Researcher: The target is a GTP cyclohydrolase 1 type 2 homolog from Bacillota: MKITSILNYLDTIAPLDKCVQQDNIGLIIKGKENIARVAVCLDLTKEAAEYSILSKADLLITHHPVIYEPLYKIESDELIAVISNSIGVICLHTNYDTARLNDVLAQKCFISNTQEIFYENGISLGRTGITEKMSFYDYINKVKTNLDIDKVKITGKIPNKVSKVAVCTGSSGSFADSIKSLDADVFITGELKYDVIKSIAFKGPVIVELGHYESEECFIDDIASLLNEEFPSLDVLKFKKRISSYI

The starting binder is a nanobody, numbered sequentially along its chain: EVQLQASGGGLVQAGGSLRLSCAASGSTSNIVSMAWYRQSPGKERELVAKSLGNWLYYADSVKGRFTISNDAAKNTVDLQMNSLKPEDTAVYYCNAVLLDLIPGEVDFEHVWGQGTQVTVSS

The predicted pose of the binder on its target:
Amino acid sequence: MKITSILNYLDTIAPLDKCVQQDNIGLIIKGKENIARVAVCLDLTKEAAEYSILSKADLLITHHPVIYEPLYKIESDELIAVISNSIGVICLHTNYDTARLNDVLAQKCFISNTQEIFYENGISLGRTGITEKMSFYDYINKVKTNLDIDKVKITGKIPNKVSKVAVCTGSSGSFADSIKSLDADVFITGELKYDVIKSIAFKGPVIVELGHYESEECFIDDIASLLNEEFPSLDVLKFKKRISSYI
Amino acid sequence: EVQLQASGGGLVQAGGSLRLSCAASGSTSNIVSMAWYRQSPGKERELVAKSLGNWLYYADSVKGRFTISNDAAKNTVDLQMNSLKPEDTAVYYCNAVLLDLIPGEVDFEHVWGQGTQVTVSS
Repeated sequence: MKITSILNYLDTIAPLDKCVQQDNIGLIIKGKENIARVAVCLDLTKEAAEYSILSKADLLITHHPVIYEPLYKIESDELIAVISNSIGVICLHTNYDTARLNDVLAQKCFISNTQEIFYENGISLGRTGITEKMSFYDYINKVKTNLDIDKVKITGKIPNKVSKVAVCTGSSGSFADSIKSLDADVFITGELKYDVIKSIAFKGPVIVELGHYESEECFIDDIASLLNEEFPSLDVLKFKKRISSYI
Repeated sequence: EVQLQASGGGLVQAGGSLRLSCAASGSTSNIVSMAWYRQSPGKERELVAKSLGNWLYYADSVKGRFTISNDAAKNTVDLQMNSLKPEDTAVYYCNAVLLDLIPGEVDFEHVWGQGTQVTVSS
């Protein structure tokens, strides 16, 4: 499979020009031209690089940028490792958040009839919709089970019943003012800094933080499924490793 | 089945050199990485050097003093240890990583050689 065929398909499902400003996405590290095996993960960590090399992947697809700022020097072990083994790296970040990821998270949170919320640079980074009416604790336990999450962080006034739910993967602090005015019972996100939480607590929906990685882990299964369907000859591997744990 | 045979350990004075060698035998076609680890008494086994595809990795404590090299034709991995220090005293273990592809996932198997004692006297 040609790298250009894969990149063109990815651009079709998550247009690379539909992203926040200065988002470093697309083909970031040029590698092999012919791709038989793809690894998918959230981040190019040391472990993800090692996994890619040991599994003989030709291409790595990440959700988070592997280079955030322009580099004058390449000193990262992770970058050197993938470059040395001719492993290309494609990043699908906020283009994927707007095109698919928040819809996938909404579905995993049992949200239907979704509408776009939280705009940046003309693209939506969140979804709002409805779920079957149930108690807050029953709803959150159902979500935790479906996402395989042990603990979540809850801030604000817990509603008796839940039927309107909004989601935003990852960090949603830039939408603090919009969060306050949401017409929702529950807002589910990856994380918010304390100063943002303090400013919006008890002023809108109850806030549920899943964890940054946990709110975006569904990226791995979603992109692997899409690649397997479009390119049946491609061997698509998933690398899932949560960095944090709770006791 | 893969078996690893390590050799080259022994006693050496501080500042001296030793060369460890590890030979893989058996079904070696699935080997994707070879490495050297070491274990000092009362400590956990630690990575010393690894051949990771086309890239060589070294622990900070040995960087610049140790050199890993492999010979794919002979299925061997060597560790050249120079400027040895008493802190390098340990049992050194050869390791190979085997790639095992199963439906829907990848499985990595670690195979370990028997340790070889390296003792560095002051």

How does it sit?

Modeller: The structures and binding effects here may be plausible, but all are computed, not measured. The nanobody rests mainly on helices. Its CDR1 residue V32 touches target L54. CDR2 meets target E50, I53, L54 and the stretch from D77 to N85, while CDR3 covers target Y51, L54 and S55 and reaches the strand residues R37 and L237.

Researcher: Could V32F, replacing that valine against target L54, give the binder a tighter hold?

Modeller: No, a far looser hold is predicted, with no reliable pose. The site probably lacks room for an aromatic ring.

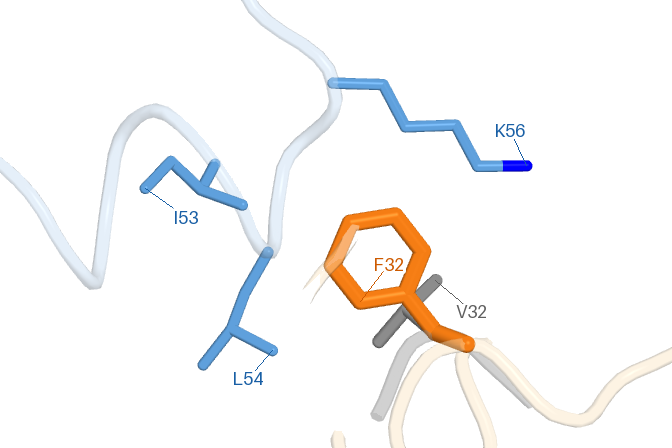
V32F near target I53, L54 and K56, with the old side chain gray, the new one orange and target residues blue. Each close-up shows one of several predicted models, with close polar atoms joined by dashes; some don't hold up in repeat predictions, and the text doesn't count them.

Researcher: Binder W55 lies against target D77, I80 and A81, while G104 in CDR3 has no steady contact. After W55Y/G104N, is binding more or less avid?

Modeller: More avid, the prediction suggests, so this variant becomes the running best. Y55 keeps that packing and hydrogen-bonds to D77. N104 hydrogen-bonds to target D235 and the backbone of V236, and binder L52 gains a backbone hydrogen bond to target N85. Both new side chains offer useful polar groups, but neither can take sole credit.

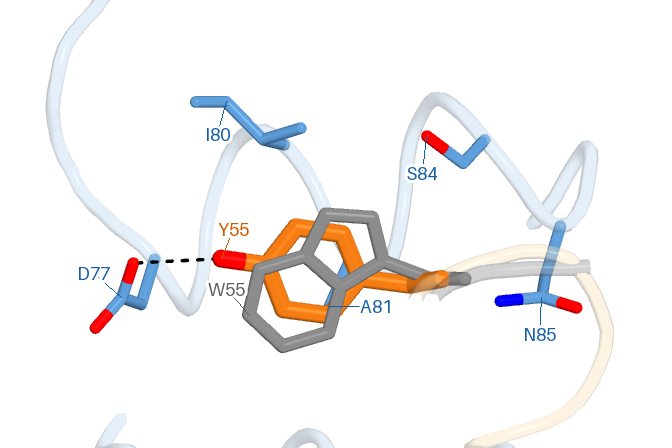
W55Y with target D77, I80, A81, S84 and N85.

Researcher: Classify the effect of V32M/N54S/V106L on binding. Binder V32 touches target L54, N54 hydrogen-bonds to target S84 and N85, and V106 packs against target Y51, S55 and L237.

Modeller: Sharply decreased in the prediction, without a trustworthy pose. Larger side chains at 32 and 106 may crowd the interface, or serine may fall short of S84.

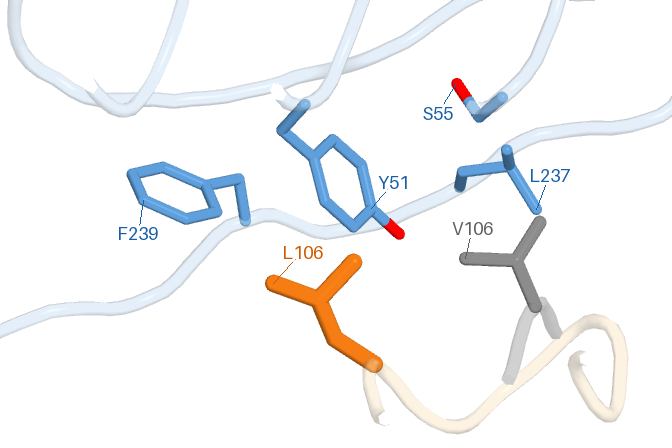
V106L, laid onto the earlier design's pose, with target Y51, S55, L237 and F239.

Researcher: Binder L52 contacts target E50, I53, L54 and N85, and G53 grazes target I53 and N85. Could L52P/G53T tighten the hold?

Modeller: No, the modelled hold is much looser, and no convincing pose emerges. Proline lacks a backbone NH and threonine restricts a flexible position, so either might distort CDR2.

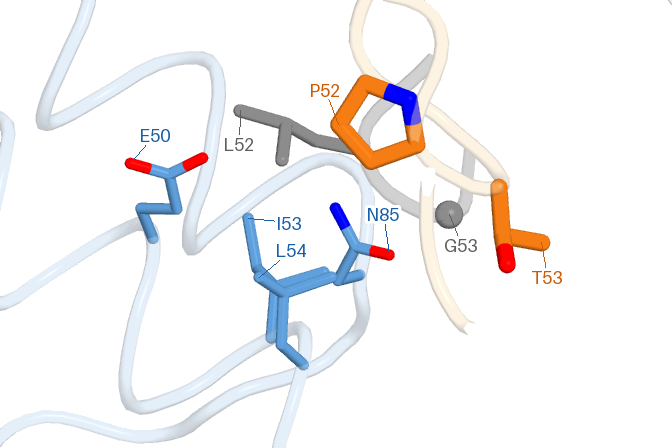
L52P/G53T with target E50, I53, L54 and N85.

Researcher: V106A changes the valine against target Y51, S55 and L237. More or less avid?

Modeller: More avid, by prediction, making this the running best. A106 packs against Y51 and hydrogen-bonds to it through its own backbone. Binder L101 reaches L237, and N104 trades its D235 bond for packing and a backbone-to-backbone hydrogen bond with target K238. The smaller side chain probably lets CDR3 settle against the strand.

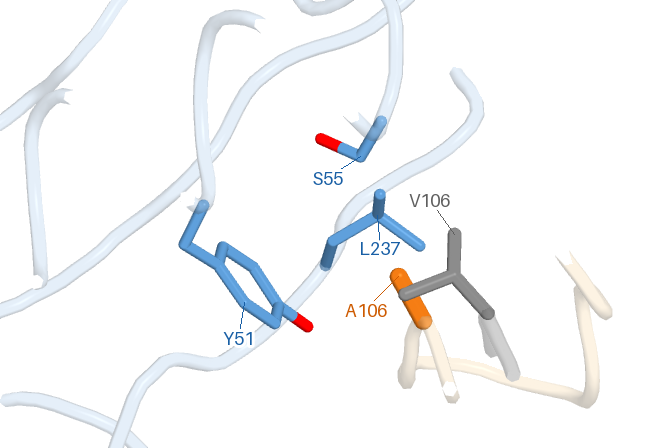
V106A with target Y51, S55 and L237.

Researcher: How would you classify L52M/L101G/F108V? Binder L52 covers target E50, I53 and L54, L101 meets target R37 and L237, and F108 rests on target Y51, L54 and S55.

Modeller: Predicted binding is greatly decreased, with no dependable pose. Shrinking two hydrophobic CDR3 side chains probably costs much packing, though methionine may also contribute.

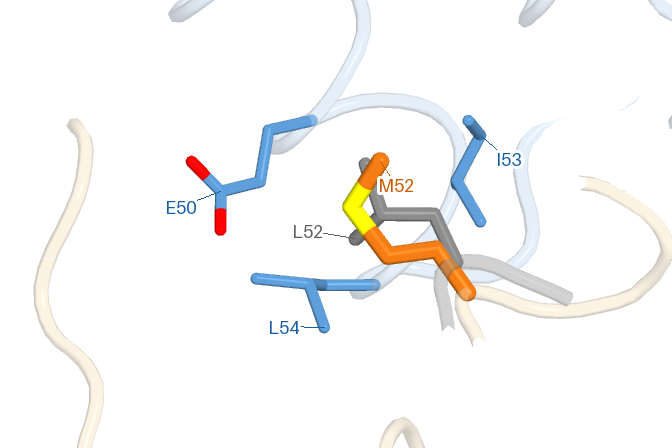
L52M with target E50, I53 and L54.

Researcher: Could A106G, at the alanine bonded to and packed against target Y51, give a tighter hold?

Modeller: No, a looser one is expected. G106 only brushes target Y51 and F239. Binder I102 moves onto target Y51, S55 and L237, but L101 loses its packing and N104 its V236 bond. Alanine's methyl group seems to keep the loop in place.

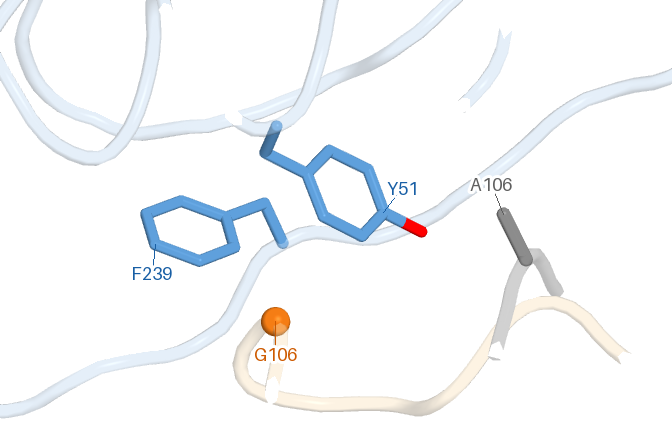
A106G, with the old binder laid onto the new pose, beside target Y51 and F239.

Researcher: Binder S33 grazes target L54, Y55 hydrogen-bonds to target D77, and A106 to target Y51. After S33T/Y55R/A106P, is binding more or less avid?

Modeller: Far less avid, it is predicted, and the pose is uncertain. Arginine could pair with D77 but gives up the ring against target I80 and A81, while proline may bend CDR3. The cause cannot be singled out.

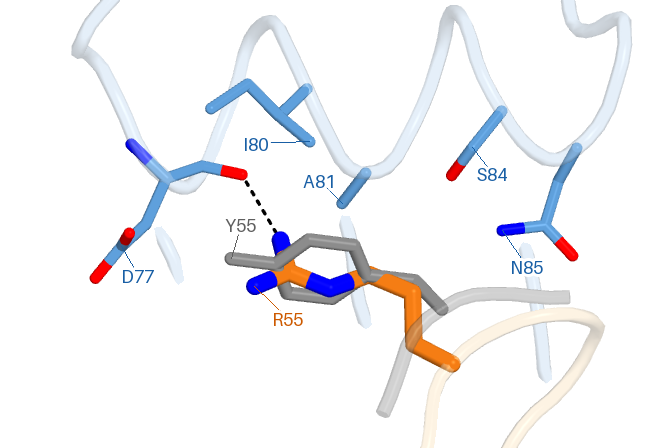
Y55R with target D77, I80, A81, S84 and N85.

Researcher: Classify E105D/A106G. Binder E105 lightly touches target Y51 and L237, and A106 sits against Y51.

Modeller: Decreased, as modelled. D105 merely skims target F239, K240 and K241. The loop rearranges as with A106G alone, so glycine probably explains the loss.

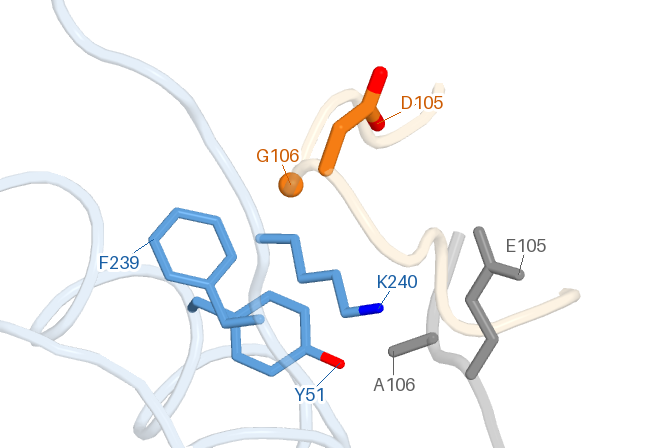
E105D/A106G, with the old binder laid onto the new pose, beside target Y51, F239 and K240.

Researcher: Could N54G/Y55L/L101N tighten the hold? Binder N54 bonds to target S84 and N85, Y55 engages target D77, I80 and A81, and L101 lies on target R37 and L237.

Modeller: No, the computed hold is looser. G54 has no steady contact, L55 keeps only A81, and binder N104 loses target K238. N101 hydrogen-bonds to R37, but this and scattered other gains apparently cannot compensate.

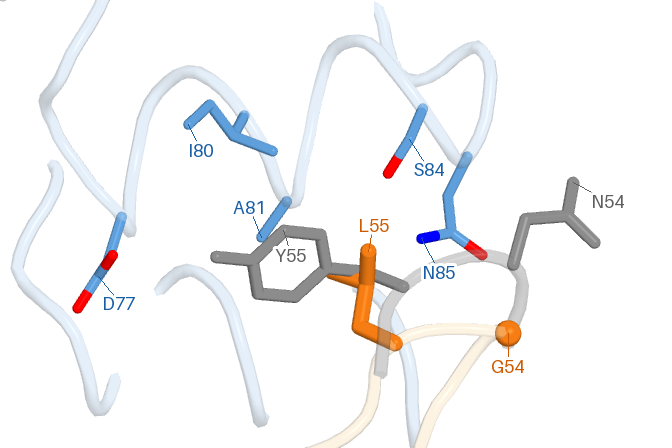
N54G/Y55L with target D77, I80, A81, S84 and N85.

Researcher: Binder G53 grazes target I53 and N85, and L99 in CDR3 rests on target S55. Is G53P/L99F more or less avid?

Modeller: Less avid, going by the prediction. F99 still meets S55, and P53 packs against target I53 and L54 and bonds to N85. However, binder L52 loses I53 and N85, and N54 loses its S84 bond. Proline may displace its neighbours, though the contacts do not clearly explain the decline.

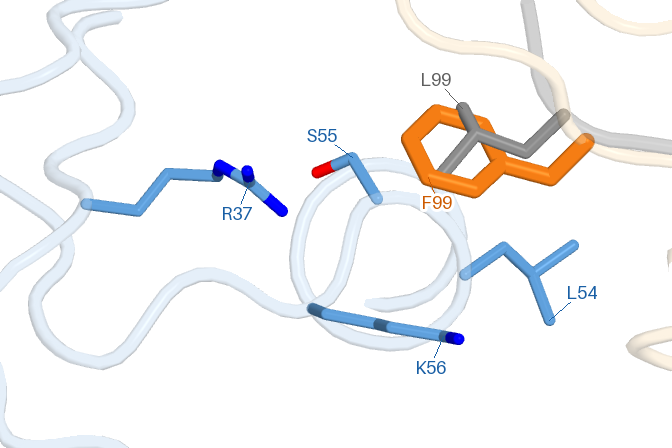
L99F with target R37, L54, S55 and K56.

Researcher: Binder K50 forms a salt bridge with target E50. Classify K50R.

Modeller: Essentially unchanged in the prediction, so the running best keeps lysine. R50 makes no steady contact, suggesting that the bridge adds little here.

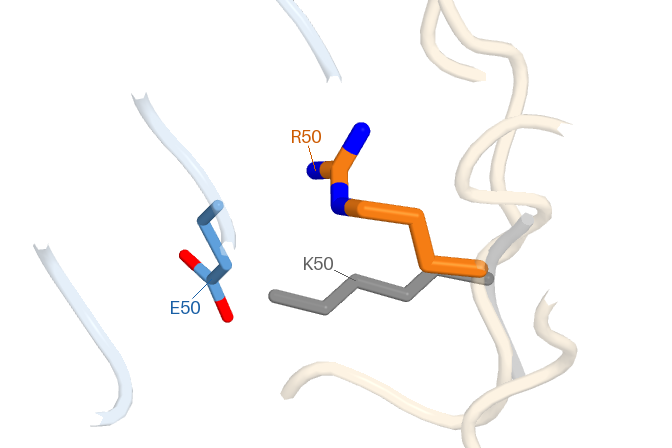
K50R with target E50.

Researcher: Could K50R/Y57D/D100E tighten the hold? Besides that lysine's bridge, binder Y57 in CDR2 brushes target D77, and D100 in CDR3 has no steady contact.

Modeller: Yes, a tighter hold is predicted, and this becomes the running best. R50 now packs against and salt-bridges target E50, which binder L52 leaves. D57 grazes target K46, and E100 stays clear. Since K50R alone was neutral, the other substitutions probably matter, perhaps by positioning arginine or through D57's attraction to K46.

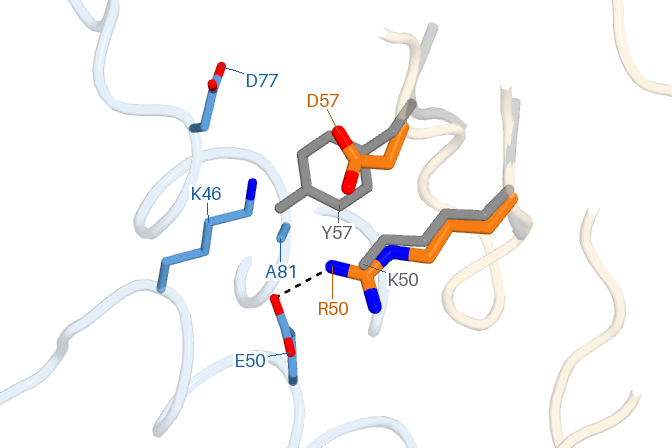
K50R/Y57D with target K46, E50, D77 and A81.

Researcher: Binder G53 skims target I53 and N85, Y55 bonds to target D77, and N104 bonds to target N228, V236 and K238. After G53N/Y55W/N104L, more or less avid?

Modeller: Less avid, the modelling indicates. N53 bonds to N85, but binder L52 stops doing so. W55 packs against target K46, D77 and A81 without the hydrogen bond. L104 packs against V236 and K238 but keeps only the K238 bond, and binder D57 nears the like-charged target E50. Lost polar pairing plausibly outweighs the new packing.

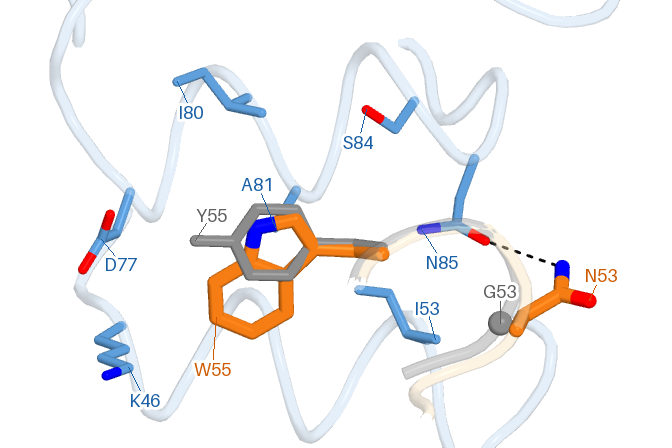
G53N/Y55W with target K46, I53, D77, I80, A81, S84 and N85.

Researcher: Which design is best overall?

Modeller: The one carrying K50R/W55Y/Y57D/D100E/G104N/V106A, predicted to bind far better than the start, with a confidently modelled interface: EVQLQASGGGLVQAGGSLRLSCAASGSTSNIVSMAWYRQSPGKERELVARSLGNYLDYADSVKGRFTISNDAAKNTVDLQMNSLKPEDTAVYYCNAVLLELIPNEADFEHVWGQGTQVTVSS

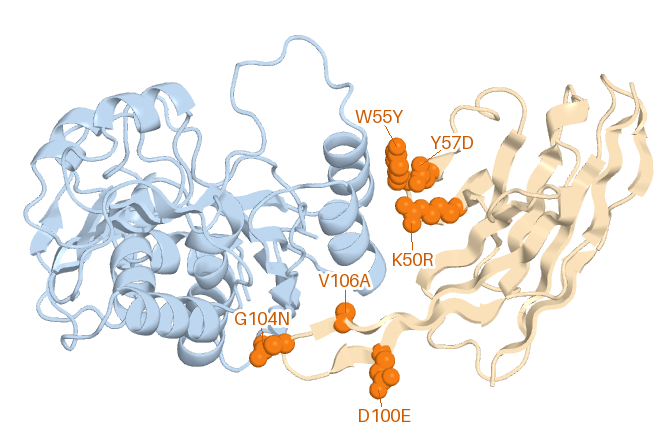
The final complex, with the target pale blue, the binder pale orange and side chains that differ from the start as orange spheres.

Researcher: What does this target want from a binder?

Modeller: The predictions favor hydrophobic cover of target Y51, I53, L54 and S55 by binder V32, L52, L99 and F108, with L101 against target R37 and L237. Alanine suits binder position 106 better than valine or glycine.

Around that core they favor polar partners: binder Y55 for target D77, N54 for target S84 and N85, and N104 for target N228, V236 and K238. Binder R50 pairs with target E50 when accompanied by D57 and E100.

They disfavor phenylalanine at binder 32 and glycine at 106. Less certainly, since these came in combinations, they argue against prolines at 52, 53 or 106, smaller side chains at 101 and 108, and hydrophobic replacements for Y55 or N104.